Designing a minibinder against a DUF4348 protein

A phenylalanine sits at the very end of the target chain, offering a large aromatic ring beside a stretch of beta strands and several acidic loops. The target is a DUF4348 domain-containing protein from Bacteroidales, possibly just one domain of it, and the binder is a 67-residue minibinder. Every structure and outcome here is a computed prediction, with no binding measurements behind it.

Target sequence: MLDNNKDNVNVIDSSLVDRPDEYSEDFNTFVEKFSREERFQMQRIKFPISVVVPDSEHEAMASMEEKISRYDWEQLDLTYDSTYLTRPYDQYYQVVRYKNDTAIVEIRGINNGIYADYYFALIDKKWYLVTLYEASF

Starting binder: QSNLSKFLQERRLSPRIFYLEDGTIILELAGREYRFDTIEELIDFLIKFLEARLEFIKKHEEERFEQ

A model of the two together, with the target as the first chain:
């Protein structure tokens, strides 16, 4: 029986695994680990990280920037499932949007004021959190 | 704990409006406290607050991924 077709010649040639494009980290796998493992998360954030927020006190400027140091960071959990659409309050949806080497985890409230975007950049084959946009109320 | 708790992990507080004994109006909104002498001042503030957030959102949505 020909089981395996596949075993496939690939086990033979480790040079295929050294090509940069073939080894760029998968975002979905990355973000699950990023959310669960605090030490891993800290290694994958570009500190000090910029958080861009509304500036309602200086009306000439629509936004202002805050920087968060690694010492002020608290673990971020971006896990999401459909129960977030039906829970009693703070319902929101979460979508990942991609372009080139950028992934944005988009978070939007359902009948509430939740609004955030988490920007991730692929740098040297690895994903990093680089910027937050936050306007929740 | 930390600033990040305010973004998603911290439960968003419902806006609260109440009066002090001298008639001062207190608004708790988006993690801050604001004080007003009159209802008109409170209303004017809320309009500006919401407009600033709307403008922020429009600008961000127009600019993300646009290069």
């Amino acid at each position: 029986m020909l089981d395996n077709n596949k075993d496939n010649v690939n086990v033979i040639d480790s040079s295929l695994v050294d090509r940069p494009d073939e080894y760029s980290e998968d975002f979905n796998t990355f973000v699950e680990k990023f959310s669960r493992e605090e030490r891993f998360q800290m290694q994958r954030i570009k500190f000090p990280i910029s958080v861009v927020v509304p500036d309602s006190e200086h009306e000439a400027m629509a936004s202002m920037e805050e920087k968060i140091s690694r010492y002020d960071w608290e673990q971020l959990d971006l896990t999401y499932d459909s129960t977030y659409l039906t829970r009693p309050y703070d319902q929101y949806y979460q979508v990942v949007r991609y372009k080139n080497d950028t992934a944005i985890v988009e978070i939007r409230g359902i009948n509430n004021g939740i609004y955030a975007d988490y920007y991730f950049a692929l740098i040297d084959k690895k994903w990093y959190l680089v910027t937050l946009y936050e306007a929740s109320f | 704990q930390s600033n990040l708790s305010k973004f998603l992990q911290e439960r968003r507080l419902s806006p609260r409006i109440f009066y002090l004994e001298d008639g001062t109006i207190i608004l708790e909104l988006a993690g801050r406290e604001y004080r007003f002498d009159t209802i008109e001042e409170l209303i004017d503030f809320l309009i500006k607050f919401l407009e600033a957030r709307l403008e922020f959102i429009k600008k961000h949505e127009e600019e993300r991924f646009e290069q």

That terminal phenylalanine is the target's F137, and the binder's R12, A30, F49 and R53 begin around it. The binder's second helix lies along the target's strands, while its L4 and L8 touch the target's L76 and I114. Each round mutates the best design so far, called the reference, and is compared with it.

1. Q: What is the expected binding outcome of S2H+F7N? A: Probably unchanged binding. Binder position 2, in the opening loop, makes no lasting contact with either side chain. In the first helix, F7 only grazes the target's Y118 and E134, while N7 hydrogen bonds to the target's E74. The binder shifts and its R32 loses a salt bridge to the target's E57, so gains and losses may cancel. The starting design remains the reference.

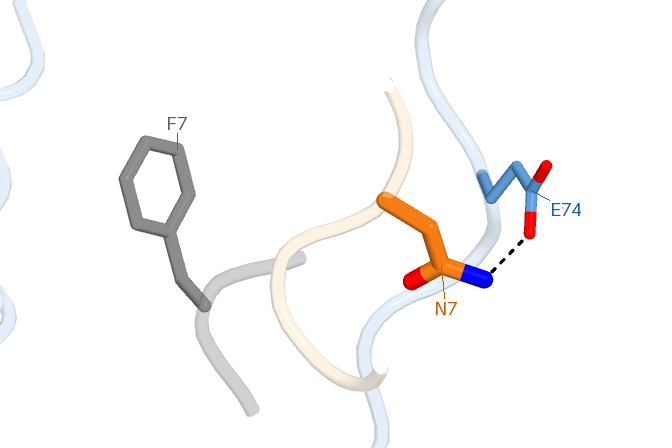
F7N near the target's E74, with the old binder laid onto the new pose, the old side chain gray, the new one orange and target residues blue. Throughout, dashed lines are the polar contacts of just the one model drawn; the description keeps to bonds found in a majority of the models.

2. Q: Is N3R+L8S predicted to help or harm binding? A: It helps, in the model. N3 had no stable partner, but R3 reaches an acidic target loop, forming a salt bridge with D77, hydrogen bonding to the Y80 backbone and resting against D81. In the first helix, S8 trades leucine's contact with the target's I114 for a hydrogen bond to E134. The binder repositions, bringing its F7 against the target's W73. Either mutation could be responsible, and both enter the reference.

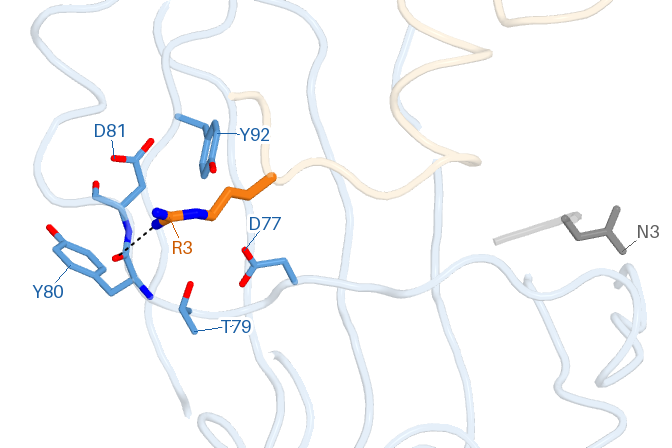
N3R with the target's D77, T79, Y80, D81 and Y92, the old binder overlaid on the new pose.

3. Q: Does F7Y come out better, worse or tied? A: Far worse, by prediction. In the reference's new pose, F7 nestles among the target's V51, I68, W73, L132 and E134. Y7 hydrogen bonds to the target's E66 and keeps only V51 from that group. The added hydroxyl seems to draw the ring out of a mostly hydrophobic pocket, and the mutation is dropped.

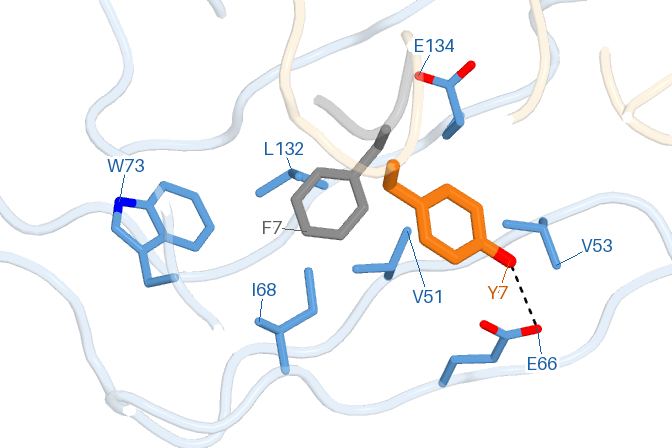
F7Y among the target's V51, E66, I68, W73, L132 and E134.

4. Q: Would F56K be a stronger or a weaker candidate? A: Much weaker, it seems. From the second helix, the binder's F56 covers the target's V52, V53, P54, S63 and A135. K56 reaches only P54 and D55. A flexible, charged chain is probably a poor substitute for a broad ring on this largely nonpolar patch, and F56 stays.

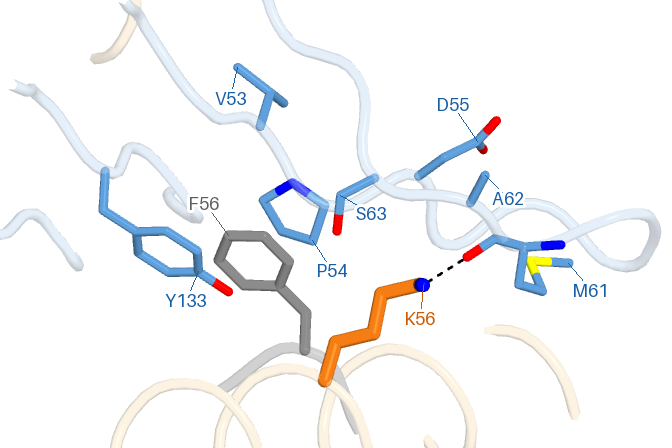
F56K beside the target's V53, P54, D55, S63 and Y133.

5. Q: Which is predicted to bind more strongly, S14G+P15I+Y34K or the reference? A: The variant appears stronger. The binder's loop residues S14 and P15 had no settled contacts; now I15 leans on the target's F137 and G14 brushes it. On the third strand, Y34 merely rested against the target's E57, whereas K34 forms a salt bridge with it. Both the hydrophobic contact and the charge pairing make chemical sense, but their effects cannot be separated. All three mutations are carried forward.

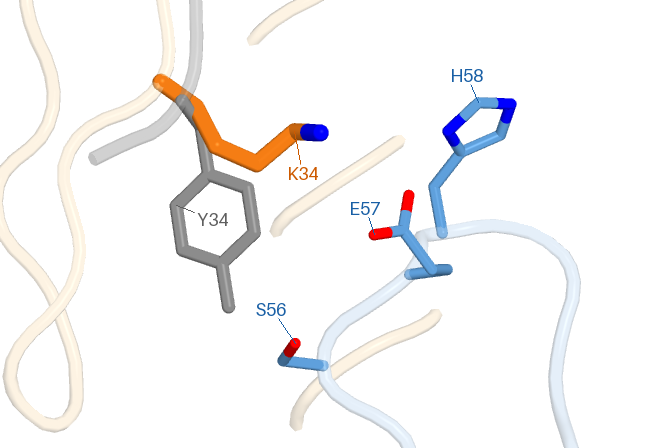
Y34K next to the target's S56, E57 and H58.

6. Q: Is the modelled binding of R12A tighter, looser or the same? A: About the same. The binder's R12, in the loop after the first helix, forms a salt bridge with the target's D90 and touches I114. A12 gives these up and only skims I114, S136 and F137. The salt bridge therefore looks dispensable here, perhaps offset by small packing gains at the binder's A30 and R53. The reference keeps R12.

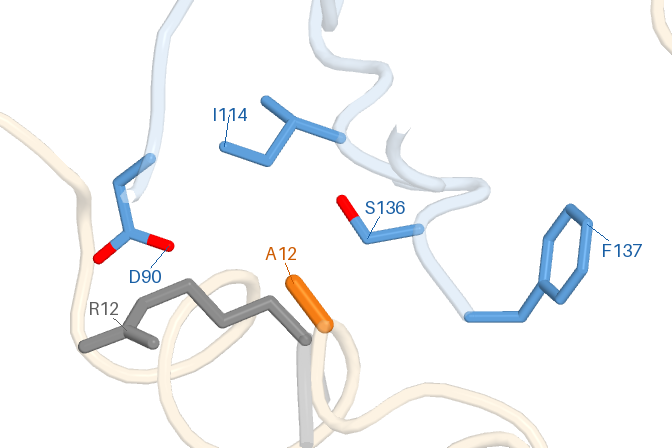
R12A with the target's D90, I114, S136 and F137.

7. Q: What effect on binding is expected from S5L? A: Probably diminished binding. The small S5 in the binder's opening loop sits against the target's Y118, while L5 meets L76 instead. The pose moves, and the binder's R3 loses its hold on the target's D77 and the T79 backbone. Leucine may be too bulky for the original arrangement, and it is not kept.

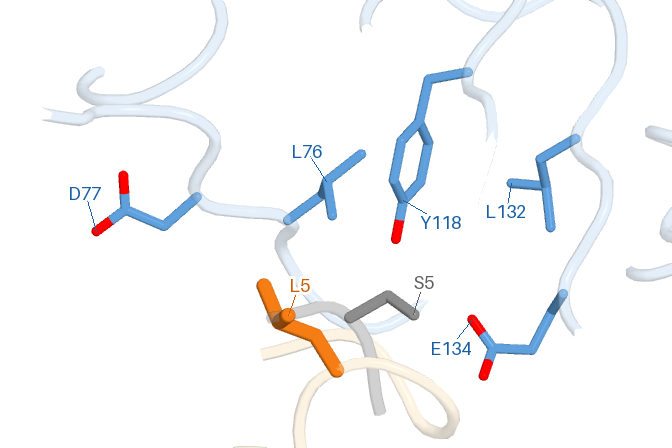
S5L near the target's L76, D77, Y118, L132 and E134.

8. Q: Plainly, does R3M+R12L help or harm predicted binding? A: It harms it, severely. R3 had salt bridges to the target's D77 and D81 and hydrogen bonding to T79, while the uncharged M3 only lies against Q75. L12 gives up the target's D90 and hardly reaches F137. Since alanine was tolerated at position 12, losing R3 is the likelier cause, though leucine could carry its own cost. Neither is adopted.

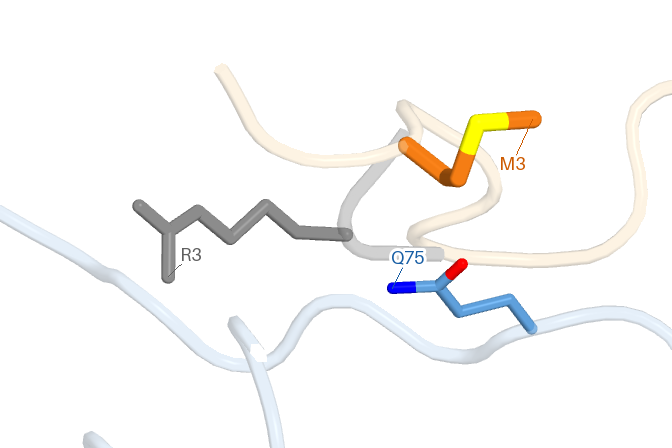
R3M and the target's Q75, with the old binder superposed on the new pose.

9. Q: Which tag fits R12I+R32Q: better, worse or tie? A: Worse, in the prediction. I12 loses the salt bridge and makes only glancing contact with the target's Y89 and D90. On the binder's third strand, Q32 loses arginine's hydrogen bond to the target's S56. The binder also shifts, pulling its R3 off the target's D77. The blame cannot be assigned to one mutation, and the reference stands.

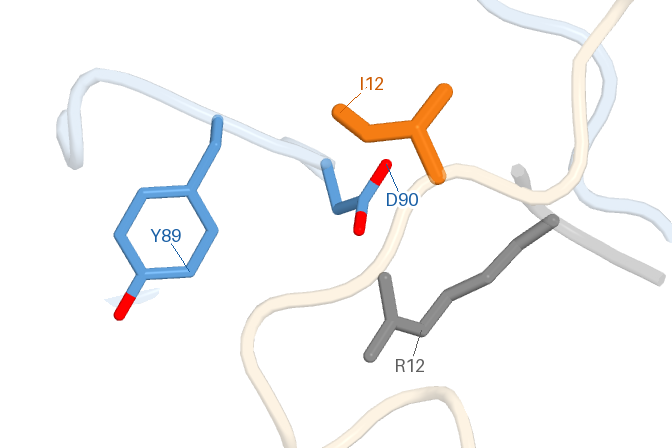
R12I beside the target's Y89 and D90, the old binder laid over the new pose.

10. Q: Would L29M+R32D+A52R make a stronger or a weaker candidate? A: Weaker, the model suggests. On the binder's second strand, M29 loses leucine's contact with the target's F137. D32 drops the hydrogen bond to the target's S56 and may be repelled by nearby E57. In the second helix, A52 scarcely met the target's M61, and R52 now hydrogen bonds to the S56 backbone. That gain apparently cannot cover the losses, so the set is discarded.

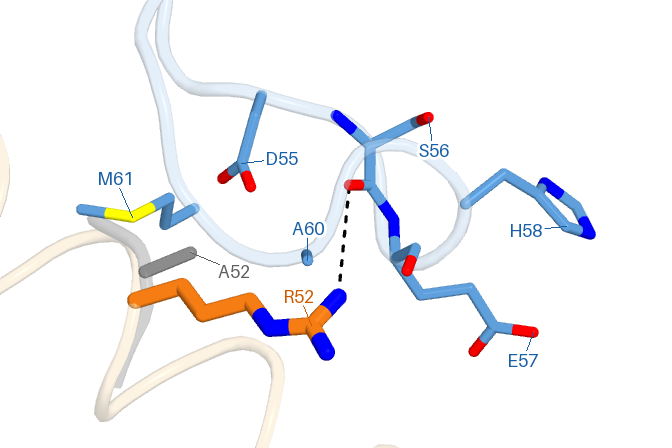
A52R along the target's D55, S56, E57, H58, A60 and M61.

11. Q: How does R3D+F45Q+R53I rank against the reference? A: The reference is predicted to bind far more strongly. D3 reverses the charge facing the target's D77 and D81, and leaves that loop as the pose changes. In the second helix, I53 still touches the target's F137 but cannot make arginine's hydrogen bonds to the G113 and A135 backbones. Binder position 45 is marginal with either residue. The lost arginines are the natural suspects, and nothing is carried forward.

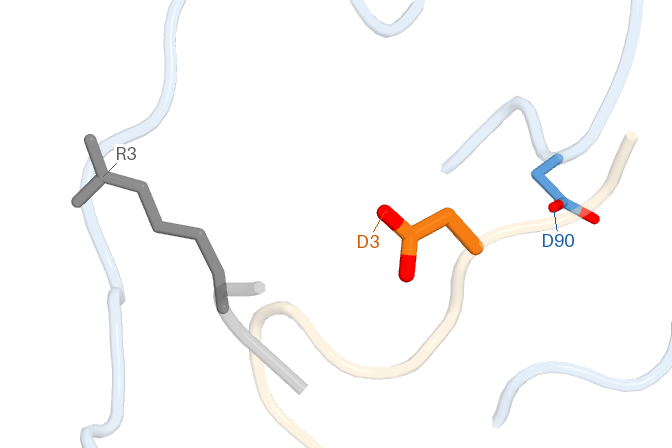
R3D and the target's D90, with the old binder placed on the new pose.

12. Q: What is the verdict on S8R: tighter, looser or the same? A: Much looser, as modelled. The binder's S8 hydrogen bonds to the target's E134, so arginine might seem a natural partner for that acid. Instead, R8 only grazes the target's I107, the binder moves, and its R3 loses the D77 salt bridge. There is probably too little room for a long side chain in this pose. S8 stays.

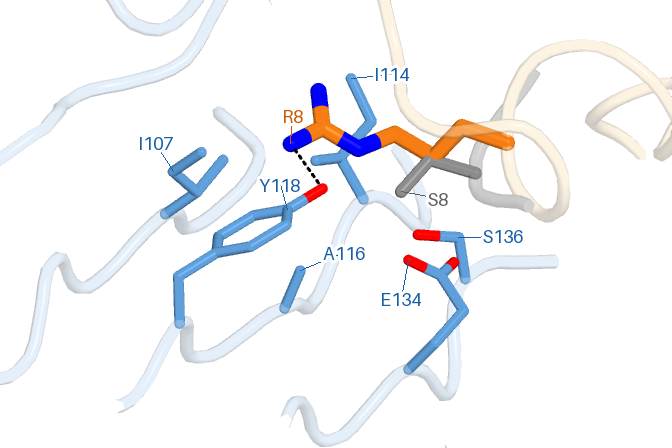
S8R among the target's I107, I114, A116, Y118, E134 and S136.

13. Q: What binding outcome is expected for R3K+L4V+F65Y? A: Probably greatly diminished binding. K3 keeps the positive charge yet ends up by the target's E66, away from the D77 loop. V4 loses leucine's packing against the target's Y92 and I114. Near the binder's far end, F65 lay on the target's R97, Y98, K99 and I104, while Y65 finds no stable contact. These conservative-looking swaps together disturb both ends of the interface, and all are dropped.

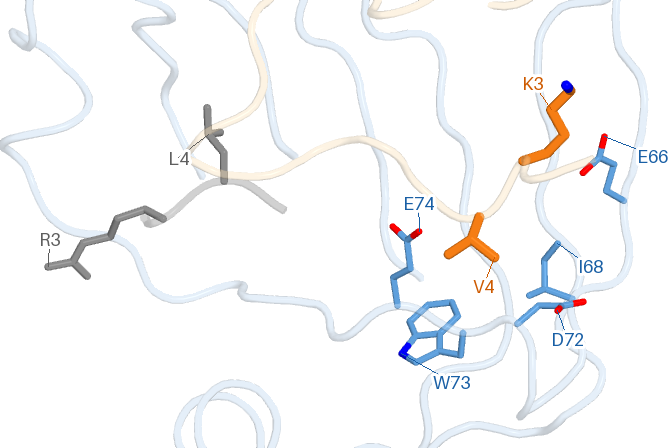
R3K+L4V with the target's E66, I68, D72, W73 and E74, the old binder overlaid on the new pose.

14. Q: Should F56I help or harm binding, going by the model? A: It harms it. The binder's F56 spans the target's V52, V53, P54, S63, Y133 and A135, whereas I56 meets only A62. The predicted loss is milder than with lysine, suggesting that hydrophobicity counts for something but that the patch also needs the ring's breadth. F56 is retained.

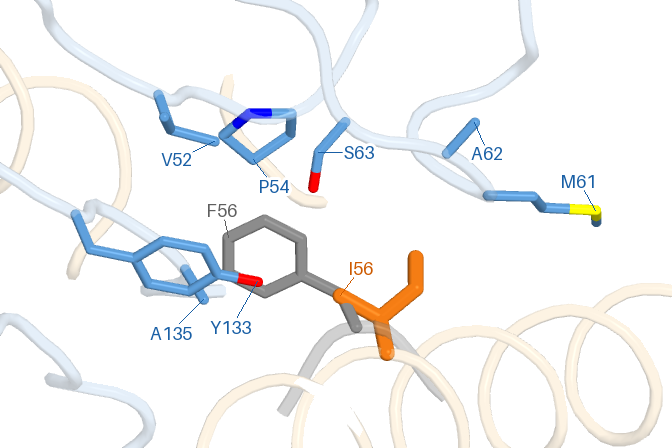
F56I near the target's V52, P54, A62, S63, Y133 and A135.

15. Q: Is R12V+R53F better, worse or a tie? A: Far worse by prediction, and the model cannot place the binder with confidence. The new contacts are therefore unknown. Valine cannot reproduce R12's salt bridge to the target's D90, nor phenylalanine R53's hydrogen bonds to the G113 and A135 backbones. The alanine result at position 12 points toward R53F, without proving it. The reference is unchanged.

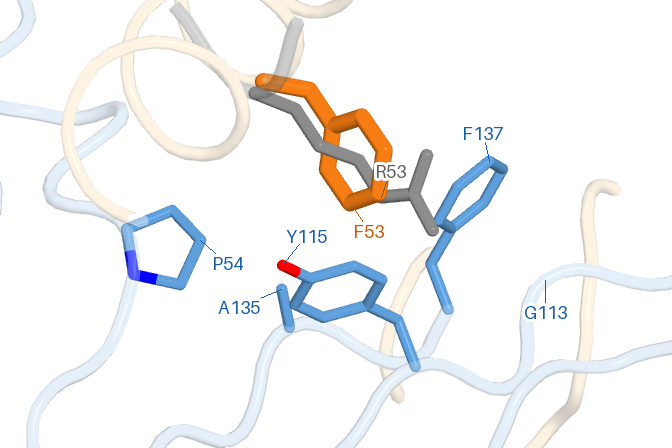
R53F with the target's P54, G113, Y115, A135 and F137.

16. Q: Would L13G be a stronger or a weaker candidate for binding? A: Stronger, it seems. This binder loop position only brushes the target's F137 before and after, and the binder's R12 actually loses contact with the target's I114. The contacts do not explain the gain, though glycine may let the loop take a more comfortable shape. L13G joins the reference.

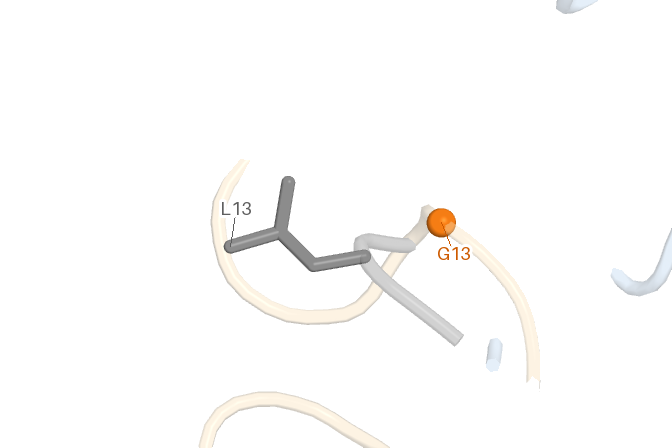
L13G, with no target residue close enough to be drawn.

17. Q: Which ranks higher for predicted binding, Q1M+R12S or the reference? A: The reference, by a wide margin. At the binder's tip, Q1 hardly touched the target's R87, while M1 settles on Q75 and D77. S12 gives up the target's D90, much as alanine did. The binder's L4 and S5 also lose their contact with Y92 and hydrogen bond to Y118 on the target, respectively. M1 may disturb the opening loop, but its effect is not isolated. Both mutations are set aside.

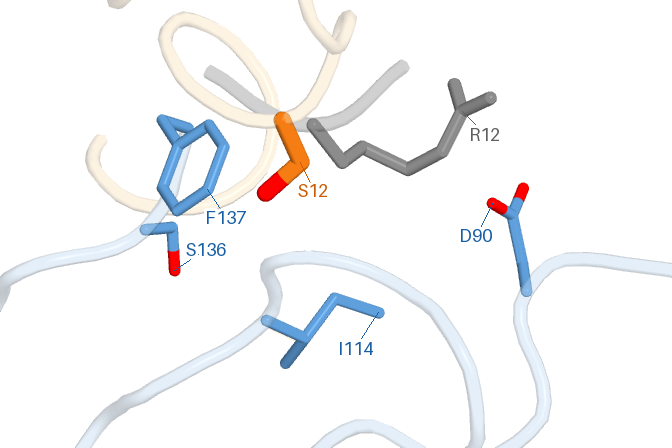
R12S by the target's D90, I114, S136 and F137.

18. Q: Does K6I+F65Y give tighter, looser or the same binding? A: Far looser, in the prediction. In the first helix, K6 hydrogen bonded to the target's D72 backbone and touched E74. I6 moves over to the target's Y118, L132 and E134 as the pose shifts and the binder's R3 leaves D77. Y65 again loses phenylalanine's contacts along the target's R97 to K99, although it is never tested alone. The reference holds.

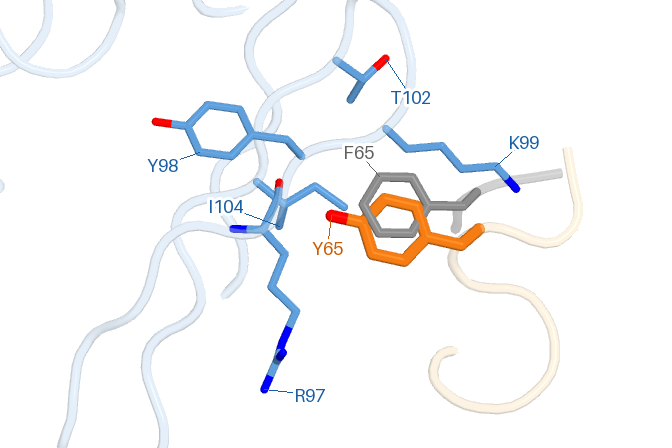
F65Y with the target's R97, Y98, K99, T102 and I104.

19. Q: What is the expected outcome of Q1M+S2N+L29I? A: Probably much diminished binding. M1 and N2 make no lasting contact, at binder positions that had little or none before. I29, branched closer to the backbone than leucine, barely reaches the target's F137. The binder shifts, and its R3 swaps the target's D77 for E66. These modest local changes do not readily explain so large a loss, and none is kept.

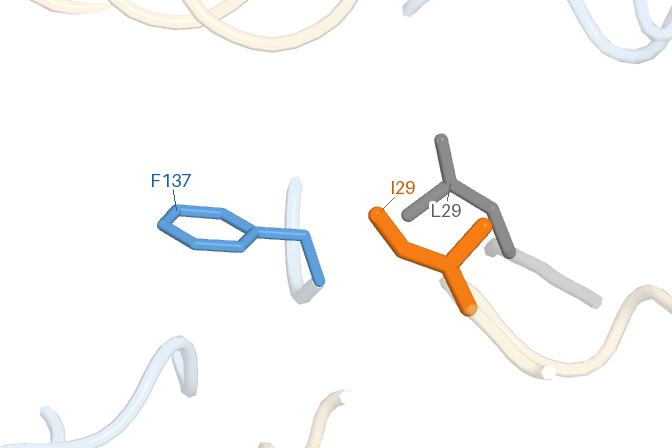
L29I beside the target's F137.

The best design overall is the reference from round 16, carrying N3R+L8S+L13G+S14G+P15I+Y34K. It is predicted to bind far better than the starting binder, with a confidently modelled interface.

Final binder: QSRLSKFSQERRGGIRIFYLEDGTIILELAGREKRFDTIEELIDFLIKFLEARLEFIKKHEEERFEQ

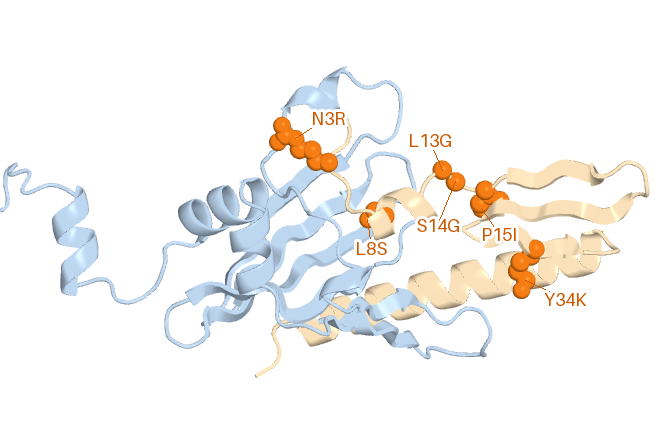
The whole final complex, with the target pale blue, the binder pale orange and the side chains that differ from the start as orange spheres.

The predictions favor a binder that holds this target with both its opening segment and its second helix. The clearest preferences, from single mutations, are phenylalanine at binder position 7 for the pocket around the target's W73, phenylalanine at 56 for the patch around P54, and small serines at 5 and 8 against the target's Y118 and E134. Glycine is favored over leucine at 13.

Combined mutations suggest keeping arginine at binder position 3 for the target's acidic D77 loop and at 53 for its backbone near G113 and A135. They also support the binder's hydrophobic I15 and L29 around the target's F137, K34 opposite E57, and L4, K6 and F65 as they are. The binder's H60, E61 and R64 make polar contacts with the target's strands but are untested, while the R12 salt bridge appears optional.

The predictions argue against extra bulk at binder positions 5 and 8, tyrosine in the pocket at 7, and lysine or isoleucine at 56. Many of the weaker variants also pull the binder's R3 away from the target's D77, so even a mutation that gains a contact needs checking for what it displaces.